Substitutions in a nanobody against a CobW C-terminal domain-containing protein

The target is a CobW C-terminal domain-containing protein from Paenibacillus selenitireducens.

Target sequence: MSHRTVRLSSNPVLERNPVRSEPSVIPSHTRLRTLCLPCPSNGSITRVQVEHFIMQWSNQLIRAKGDIKFAAHQETQLMQFAGKRIYWEKTRADTDDSYIVLIGLDMDIDLIKQSWARLLPSP

Starting nanobody, numbered sequentially along the chain: EVQLVESGGGLVQTGDSLRLSCAASGSNLNIEIMAWFRQAPGKQRELVARVMNDGSTKYADFAKVRFTISRDTAKQTVYLQMSSLRPEDTAVYYCAVVYLLDRYWGQGTQVTVSS

Folding the sequences together gives this model.
Amino acid sequence: MSHRTVRLSSNPVLERNPVRSEPSVIPSHTRLRTLCLPCPSNGSITRVQVEHFIMQWSNQLIRAKGDIKFAAHQETQLMQFAGKRIYWEKTRADTDDSYIVLIGLDMDIDLIKQSWARLLPSP
Amino acid sequence: EVQLVESGGGLVQTGDSLRLSCAASGSNLNIEIMAWFRQAPGKQRELVARVMNDGSTKYADFAKVRFTISRDTAKQTVYLQMSSLRPEDTAVYYCAVVYLLDRYWGQGTQVTVSS
Repeated sequence: MSHRTVRLSSNPVLERNPVRSEPSVIPSHTRLRTLCLPCPSNGSITRVQVEHFIMQWSNQLIRAKGDIKFAAHQETQLMQFAGKRIYWEKTRADTDDSYIVLIGLDMDIDLIKQSWARLLPSP
Repeated sequence: EVQLVESGGGLVQTGDSLRLSCAASGSNLNIEIMAWFRQAPGKQRELVARVMNDGSTKYADFAKVRFTISRDTAKQTVYLQMSSLRPEDTAVYYCAVVYLLDRYWGQGTQVTVSS
């Protein structure tokens, strides 16, 4: 009853076919993606740089989170991005690792990585 | 929700090797980071090693030479190969993963290295 009619008018039939053998045919255009970006452990990246970077890509992001070590005061801060806003919180993270995880829809993974790489110090 | 099952701990002698395993429940999970931590009695939990979904790794200084982290993405399993074990490696080893920004912990597996 009614399922087929609504399905035909509202979305492609292939997306509703449960027997599809190739469910991920669309190459990374319209799906949730995650991206992990390591931060320098020496704290060379600044809070302002992180904020600028996040806001540059905010239209592609749903959430972001990371424990980021800053050289100033040897301090680690928790960064969170949600609702198009950035929040900072002091934290004593139980890890020696500094990174950011990004979650978004249709993220331009290679461009985001390139943009991040330009912020990192040269080897 | 992610459930983690660690295995491979035990009692060994100085100089022995052990391989720890941790499987994350749920096929096709896109787990961002998989890691091993350890906690010795009276000490704070510390990172041993972690591997990101692009394969990049980081090791604590004590682990760089003697331990190797690896992951099998198809099985969503992370491994820690420990070689040349020493009594100071005695600890509870915890698997940890980051999934959709949240960190999940295993219950831990005891590694005891006798002299």

The structures and binding effects described here all come from computational prediction, and none has been measured.

The first trial makes the substitution L101V in the binder's CDR3, and the predicted effect is negative. The original leucine rests against target R63, K65, V101 and I103, and its backbone hydrogen-bonds to K65. With valine, which is shorter and branches nearer the backbone, the binder cannot be placed reliably. The site seems to need a particular shape as well as hydrophobicity, and the starting design remains the baseline.

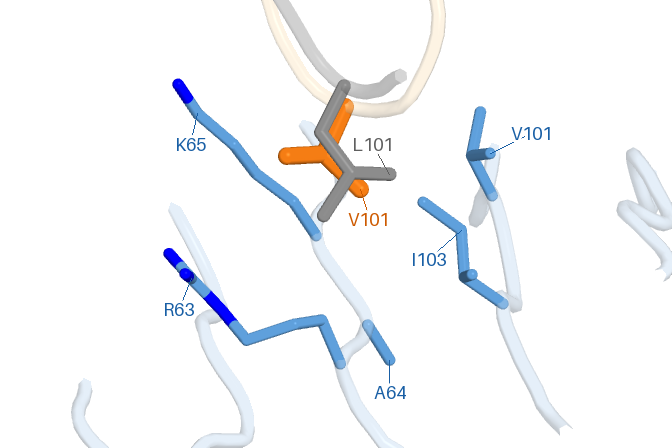
Binder L101V, with the old side chain in gray, the new one in orange and target R63, A64, K65, V101 and I103 in blue. The close-ups each come from a single predicted structure, whose polar contacts are dashed; only those that persist from model to model count as bonds in the text.

Next, M52F in CDR2 has a positive predicted effect. Methionine touches target C36, P38 and Y99; phenylalanine keeps all three and reaches target L37 too. The binder shifts, and the backbone of its framework residue L47 gains a hydrogen bond to target D96. A broad, rigid ring probably covers this largely nonpolar surface better than a flexible chain does. M52F joins the baseline.

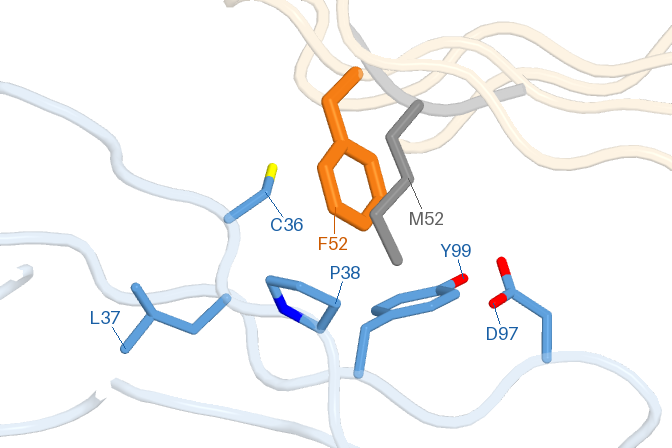
Binder M52F beside target C36, L37, P38, D97 and Y99.

For L101A in CDR3, the predicted effect is negative. In the new baseline, leucine also contacts target A64, whereas alanine reaches only target K65 and V101. The binder moves and loses its backbone hydrogen bonds to target K65 and D96. A methyl group is apparently too small to fill the site.

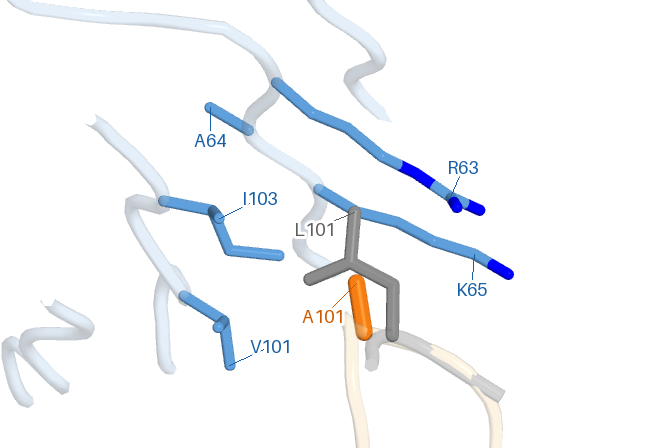
Binder L101A with target R63, A64, K65, V101 and I103.

The CDR2 substitution K58N gives a negative predicted effect. Lysine forms a salt bridge with target D97 and a hydrogen bond to the backbone of target D96, while the shorter, neutral asparagine only grazes target P38. The binder resettles and gains contacts elsewhere, but its F52 and R103 both let go of target Y99. This acidic target loop seems to favor a long, positively charged partner.

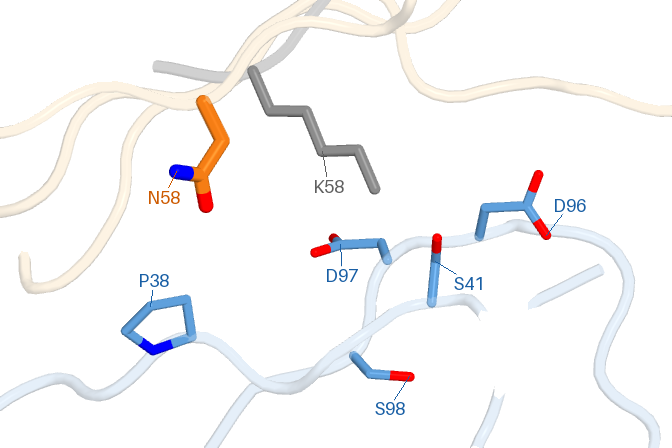
Binder K58N near target P38, D96, D97 and S98.

With D102W in CDR3, the predicted effect is strongly negative. The aspartate only brushes target K65, yet the tryptophan variant has no dependable binding arrangement. So slight a contact does not explain so large a loss, although added bulk or the removal of a negative charge near a lysine may contribute.

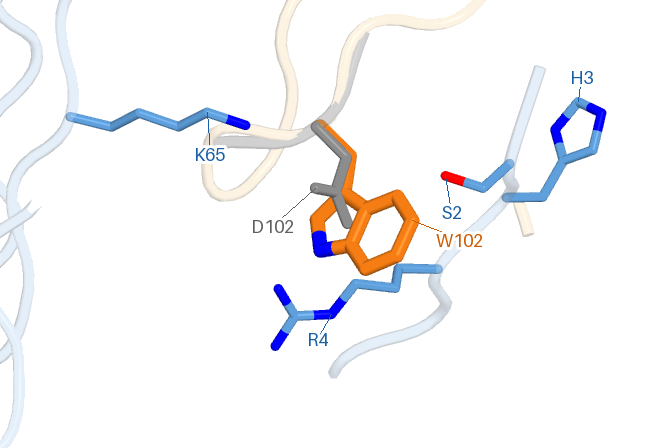
Binder D102W laid onto the baseline pose, with target S2, H3, R4 and K65.

Trying V98N in CDR3 yields an essentially neutral predicted effect. Both valine and the polar asparagine make only glancing contact with target Y99. The binder shifts and its L47 loses the hydrogen bond to target D96, with little net consequence. The baseline keeps valine.

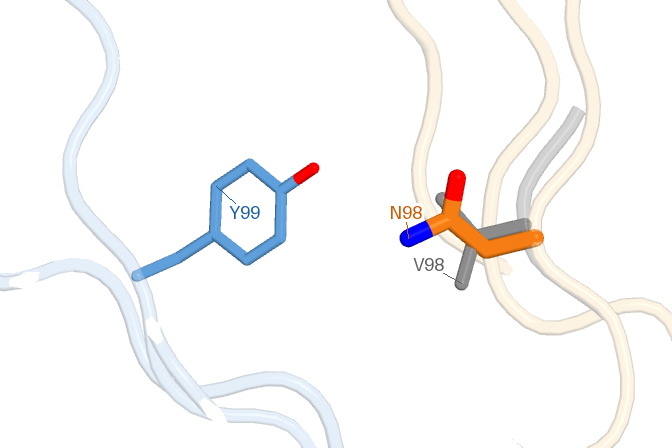
Binder V98N next to target Y99.

The trial of L101Y in CDR3 has a strongly negative predicted effect. Leucine nestles against target residues 63 to 65, V101 and I103, but tyrosine leaves the binder's position uncertain. Its large ring and polar hydroxyl probably fit poorly in a site that suits a compact aliphatic group.

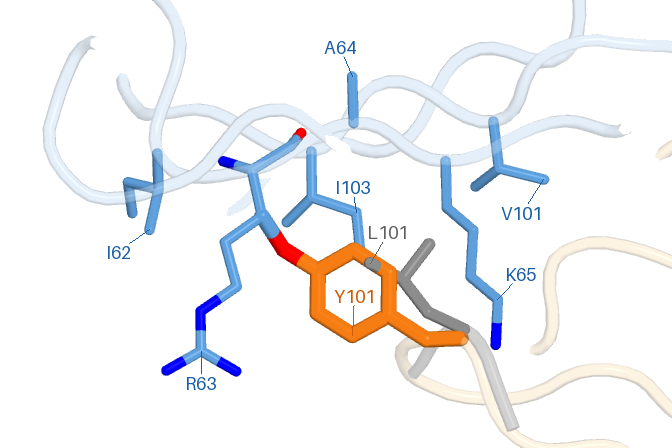
Binder L101Y among target I62, R63, A64, K65, V101 and I103.

At the same position, the predicted effect of L101I is strongly negative. No convincing complex emerges to preserve leucine's packing or its backbone hydrogen bond to target K65. Isoleucine matches leucine in size and is similarly hydrophobic, but like valine it branches at the beta carbon. The comparison suggests that the location of the branch matters here.

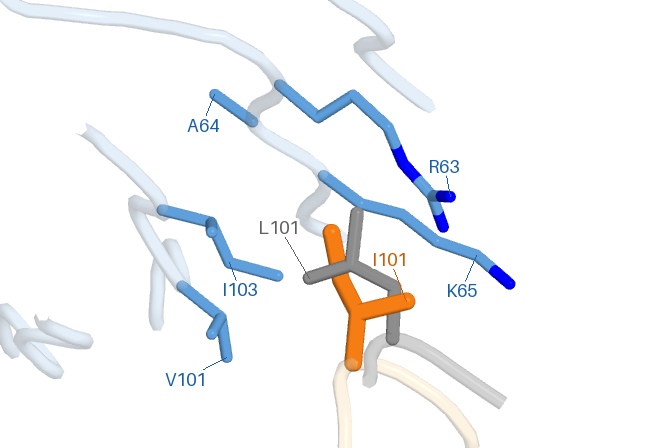
Binder L101I against target R63, A64, K65, V101 and I103.

In CDR1, I33T produces a strongly negative predicted effect. Isoleucine spans target C36 and Y99, while the smaller, more polar threonine retains only C36. As the binder moves, its F52 leaves target Y99, its E32 leaves target V101, and its L47 loses the bond to target D96. Binder R50 and V98 come to lie against target Y99, apparently without compensating. I33 may therefore help seat its neighbors.

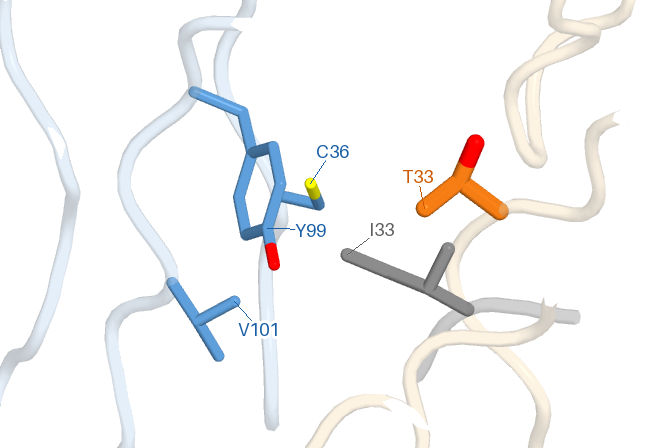
Binder I33T with target C36, Y99 and V101.

When the substitution is L101P in CDR3, the predicted effect is strongly negative. Leucine's packing and its hydrogen bond to target K65 give way to a complex that cannot be modelled with confidence. Proline lacks both leucine's reach and a backbone amide hydrogen, and it constrains the loop. Any of these could disturb the fit.

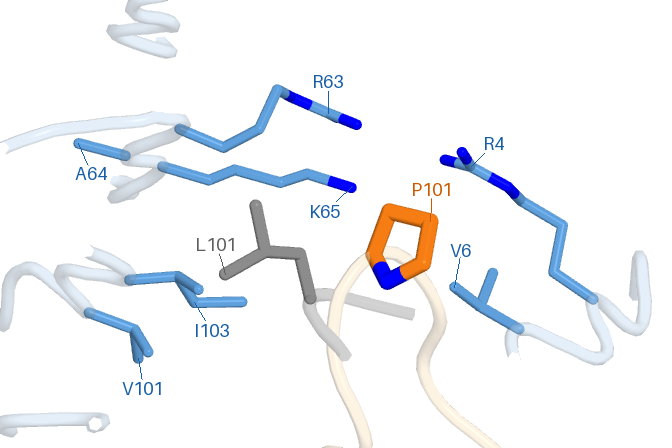
Binder L101P laid onto the baseline pose, with target residues including R63, K65, V101 and I103.

N53L, in CDR2, is negative in its predicted effect. Asparagine hydrogen-bonds to target T34, whereas leucine merely skims it in an altered pose. The likely cost is that hydrogen bond, which a hydrocarbon side chain of similar size cannot supply.

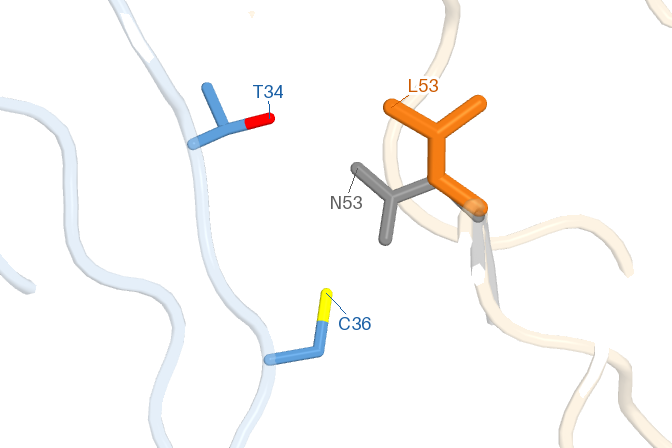
Binder N53L beside target T34 and C36.

For E32L in CDR1, the predicted effect is negative. Glutamate lies against target T34 and V101. Leucine keeps both and adds target C36, and in the shifted pose binder N30 hydrogen-bonds to target T34. These gains do not explain the result, and they show that more contacts need not mean a better design.

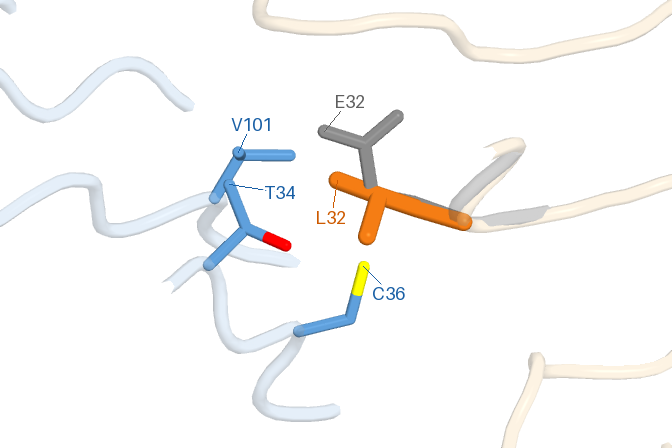
Binder E32L, with the old binder laid onto the new pose, near target T34, C36 and V101.

The CDR3 substitution L100D brings a positive predicted effect. This leucine has no consistent contact with the target, while aspartate forms a salt bridge with target R63. The pose adjusts and binder I33 loses touch with target C36, but pairing a previously idle position with a nearby charge appears to outweigh that loss. The baseline now carries M52F and L100D.

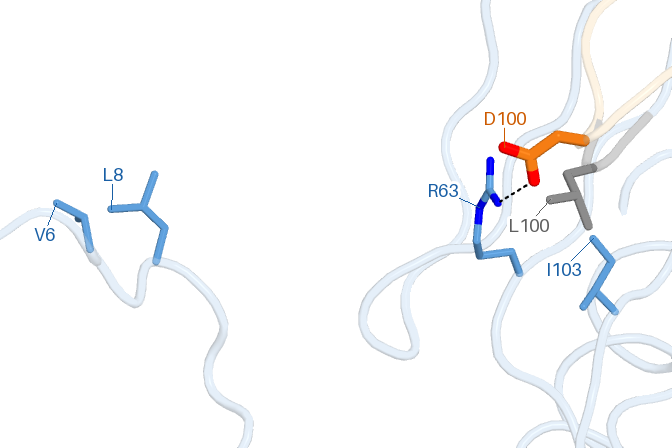
Binder L100D with target V6, L8, R63 and I103.

Repeated on this baseline, L101A has a negative predicted effect. Alanine again gives up target R63, A64 and I103 and the backbone hydrogen bond to target K65. Neither the neighboring salt bridge nor a new contact between binder E32 and target C36 seems able to replace leucine's packing.

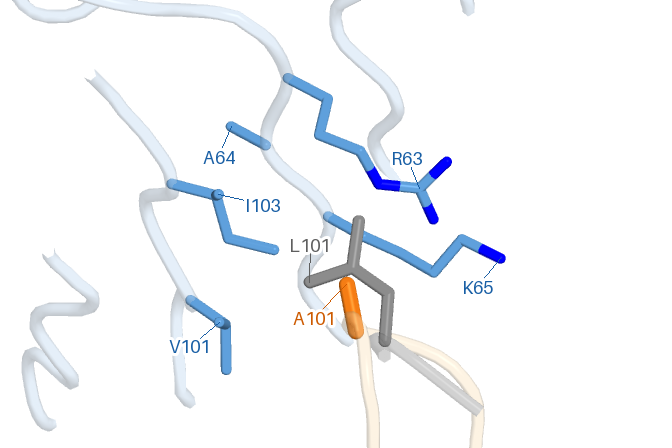
Binder L101A alongside target R63, A64, K65, V101 and I103.

At the start of CDR2, R50H has a strongly negative predicted effect. Arginine makes a salt bridge with target D97, and with histidine no trustworthy placement of the binder is found. Being shorter and mostly uncharged at neutral pH, histidine probably cannot maintain that pairing.

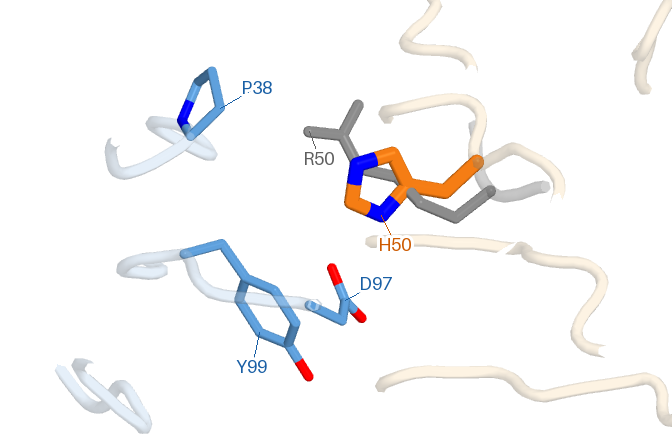
Binder R50H near target P38, D97 and Y99.

V98N in CDR3 is tried on the present baseline, and its predicted effect is positive. Where valine hardly meets target Y99, the asparagine amide now hydrogen-bonds to it, while binder R103 gives up its own bond to that tyrosine. Only L100D separates this variant from the earlier, neutral one, so the aspartate may position the loop to bring the amide within reach. V98N enters the baseline.

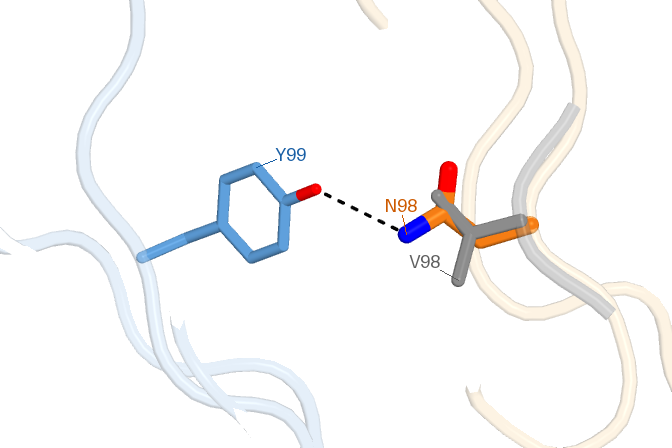
Binder V98N shown with target Y99.

The predicted effect of N30D in CDR1 is about neutral. Asparagine and aspartate each sit at the fringe of target T34, and the added charge appears to find no partner. The baseline is unchanged.

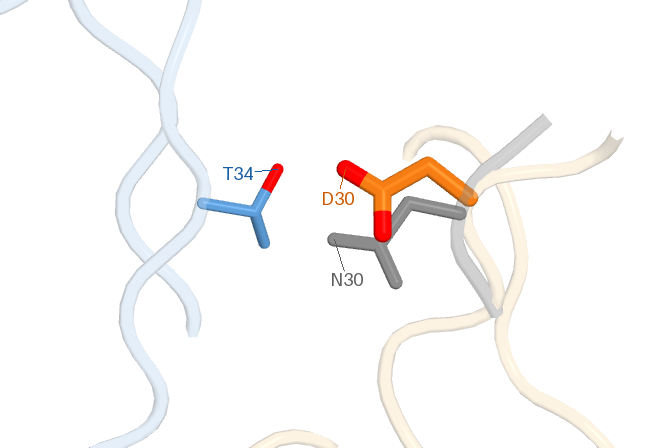
Binder N30D next to target T34.

With F52L in CDR2, the predicted effect is strongly negative. Leucine holds target C36 and P38 but loses L37 and Y99. Binder L47 also loses its hydrogen bond to target D96, although binder R103 regains one to target Y99. Methionine and phenylalanine both reach that tyrosine, which suggests that leucine is too short to span the patch.

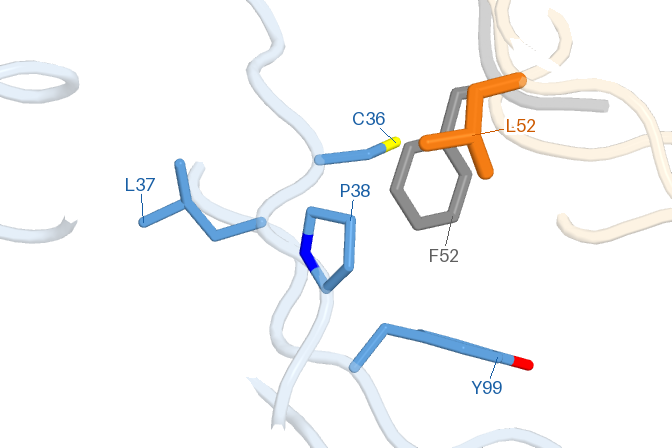
Binder F52L against target C36, L37, P38 and Y99.

The best design overall combines M52F, V98N and L100D. It is predicted to be far better than the starting nanobody, and its interface is modelled with confidence.

Final sequence: EVQLVESGGGLVQTGDSLRLSCAASGSNLNIEIMAWFRQAPGKQRELVARVFNDGSTKYADFAKVRFTISRDTAKQTVYLQMSSLRPEDTAVYYCAVNYDLDRYWGQGTQVTVSS

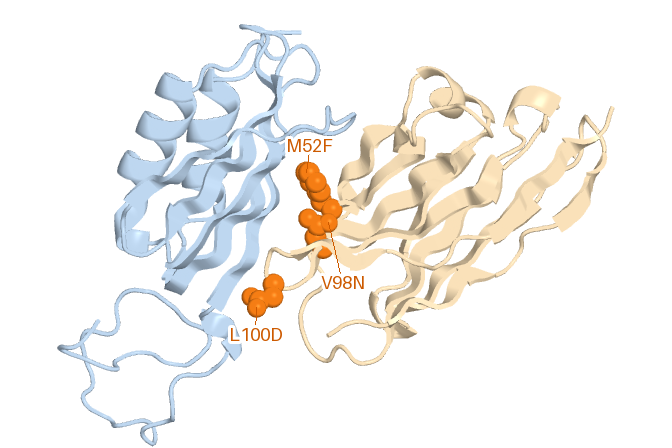
The whole final complex, with the target in pale blue, the binder in pale orange and the substituted side chains F52, N98 and D100 as orange spheres.

Against this target, the predictions favor closely fitted hydrophobic side chains on the strands. Binder position 101 calls for leucine, which meets target R63, A64, K65, V101 and I103 and outperforms every replacement tried. Phenylalanine at binder position 52 covers target residues 36 to 38 and Y99, and isoleucine at binder position 33 leans on the same tyrosine.

Around this core, the predictions favor complementary charges and hydrogen bonds. Binder R50 and K58 pair with target D97, binder D100 pairs with target R63, and binder N53 and N98 bond to target T34 and Y99 respectively, with N98 helping only once D100 is present. The final model also joins binder D102 to target K65 and binder D54 to target K113, though no trial tests D54. The predictions argue against reshaping binder L101, shrinking I33 or F52, removing the positive charge of R50 or K58, and putting hydrophobic residues in place of E32, N53 or D102.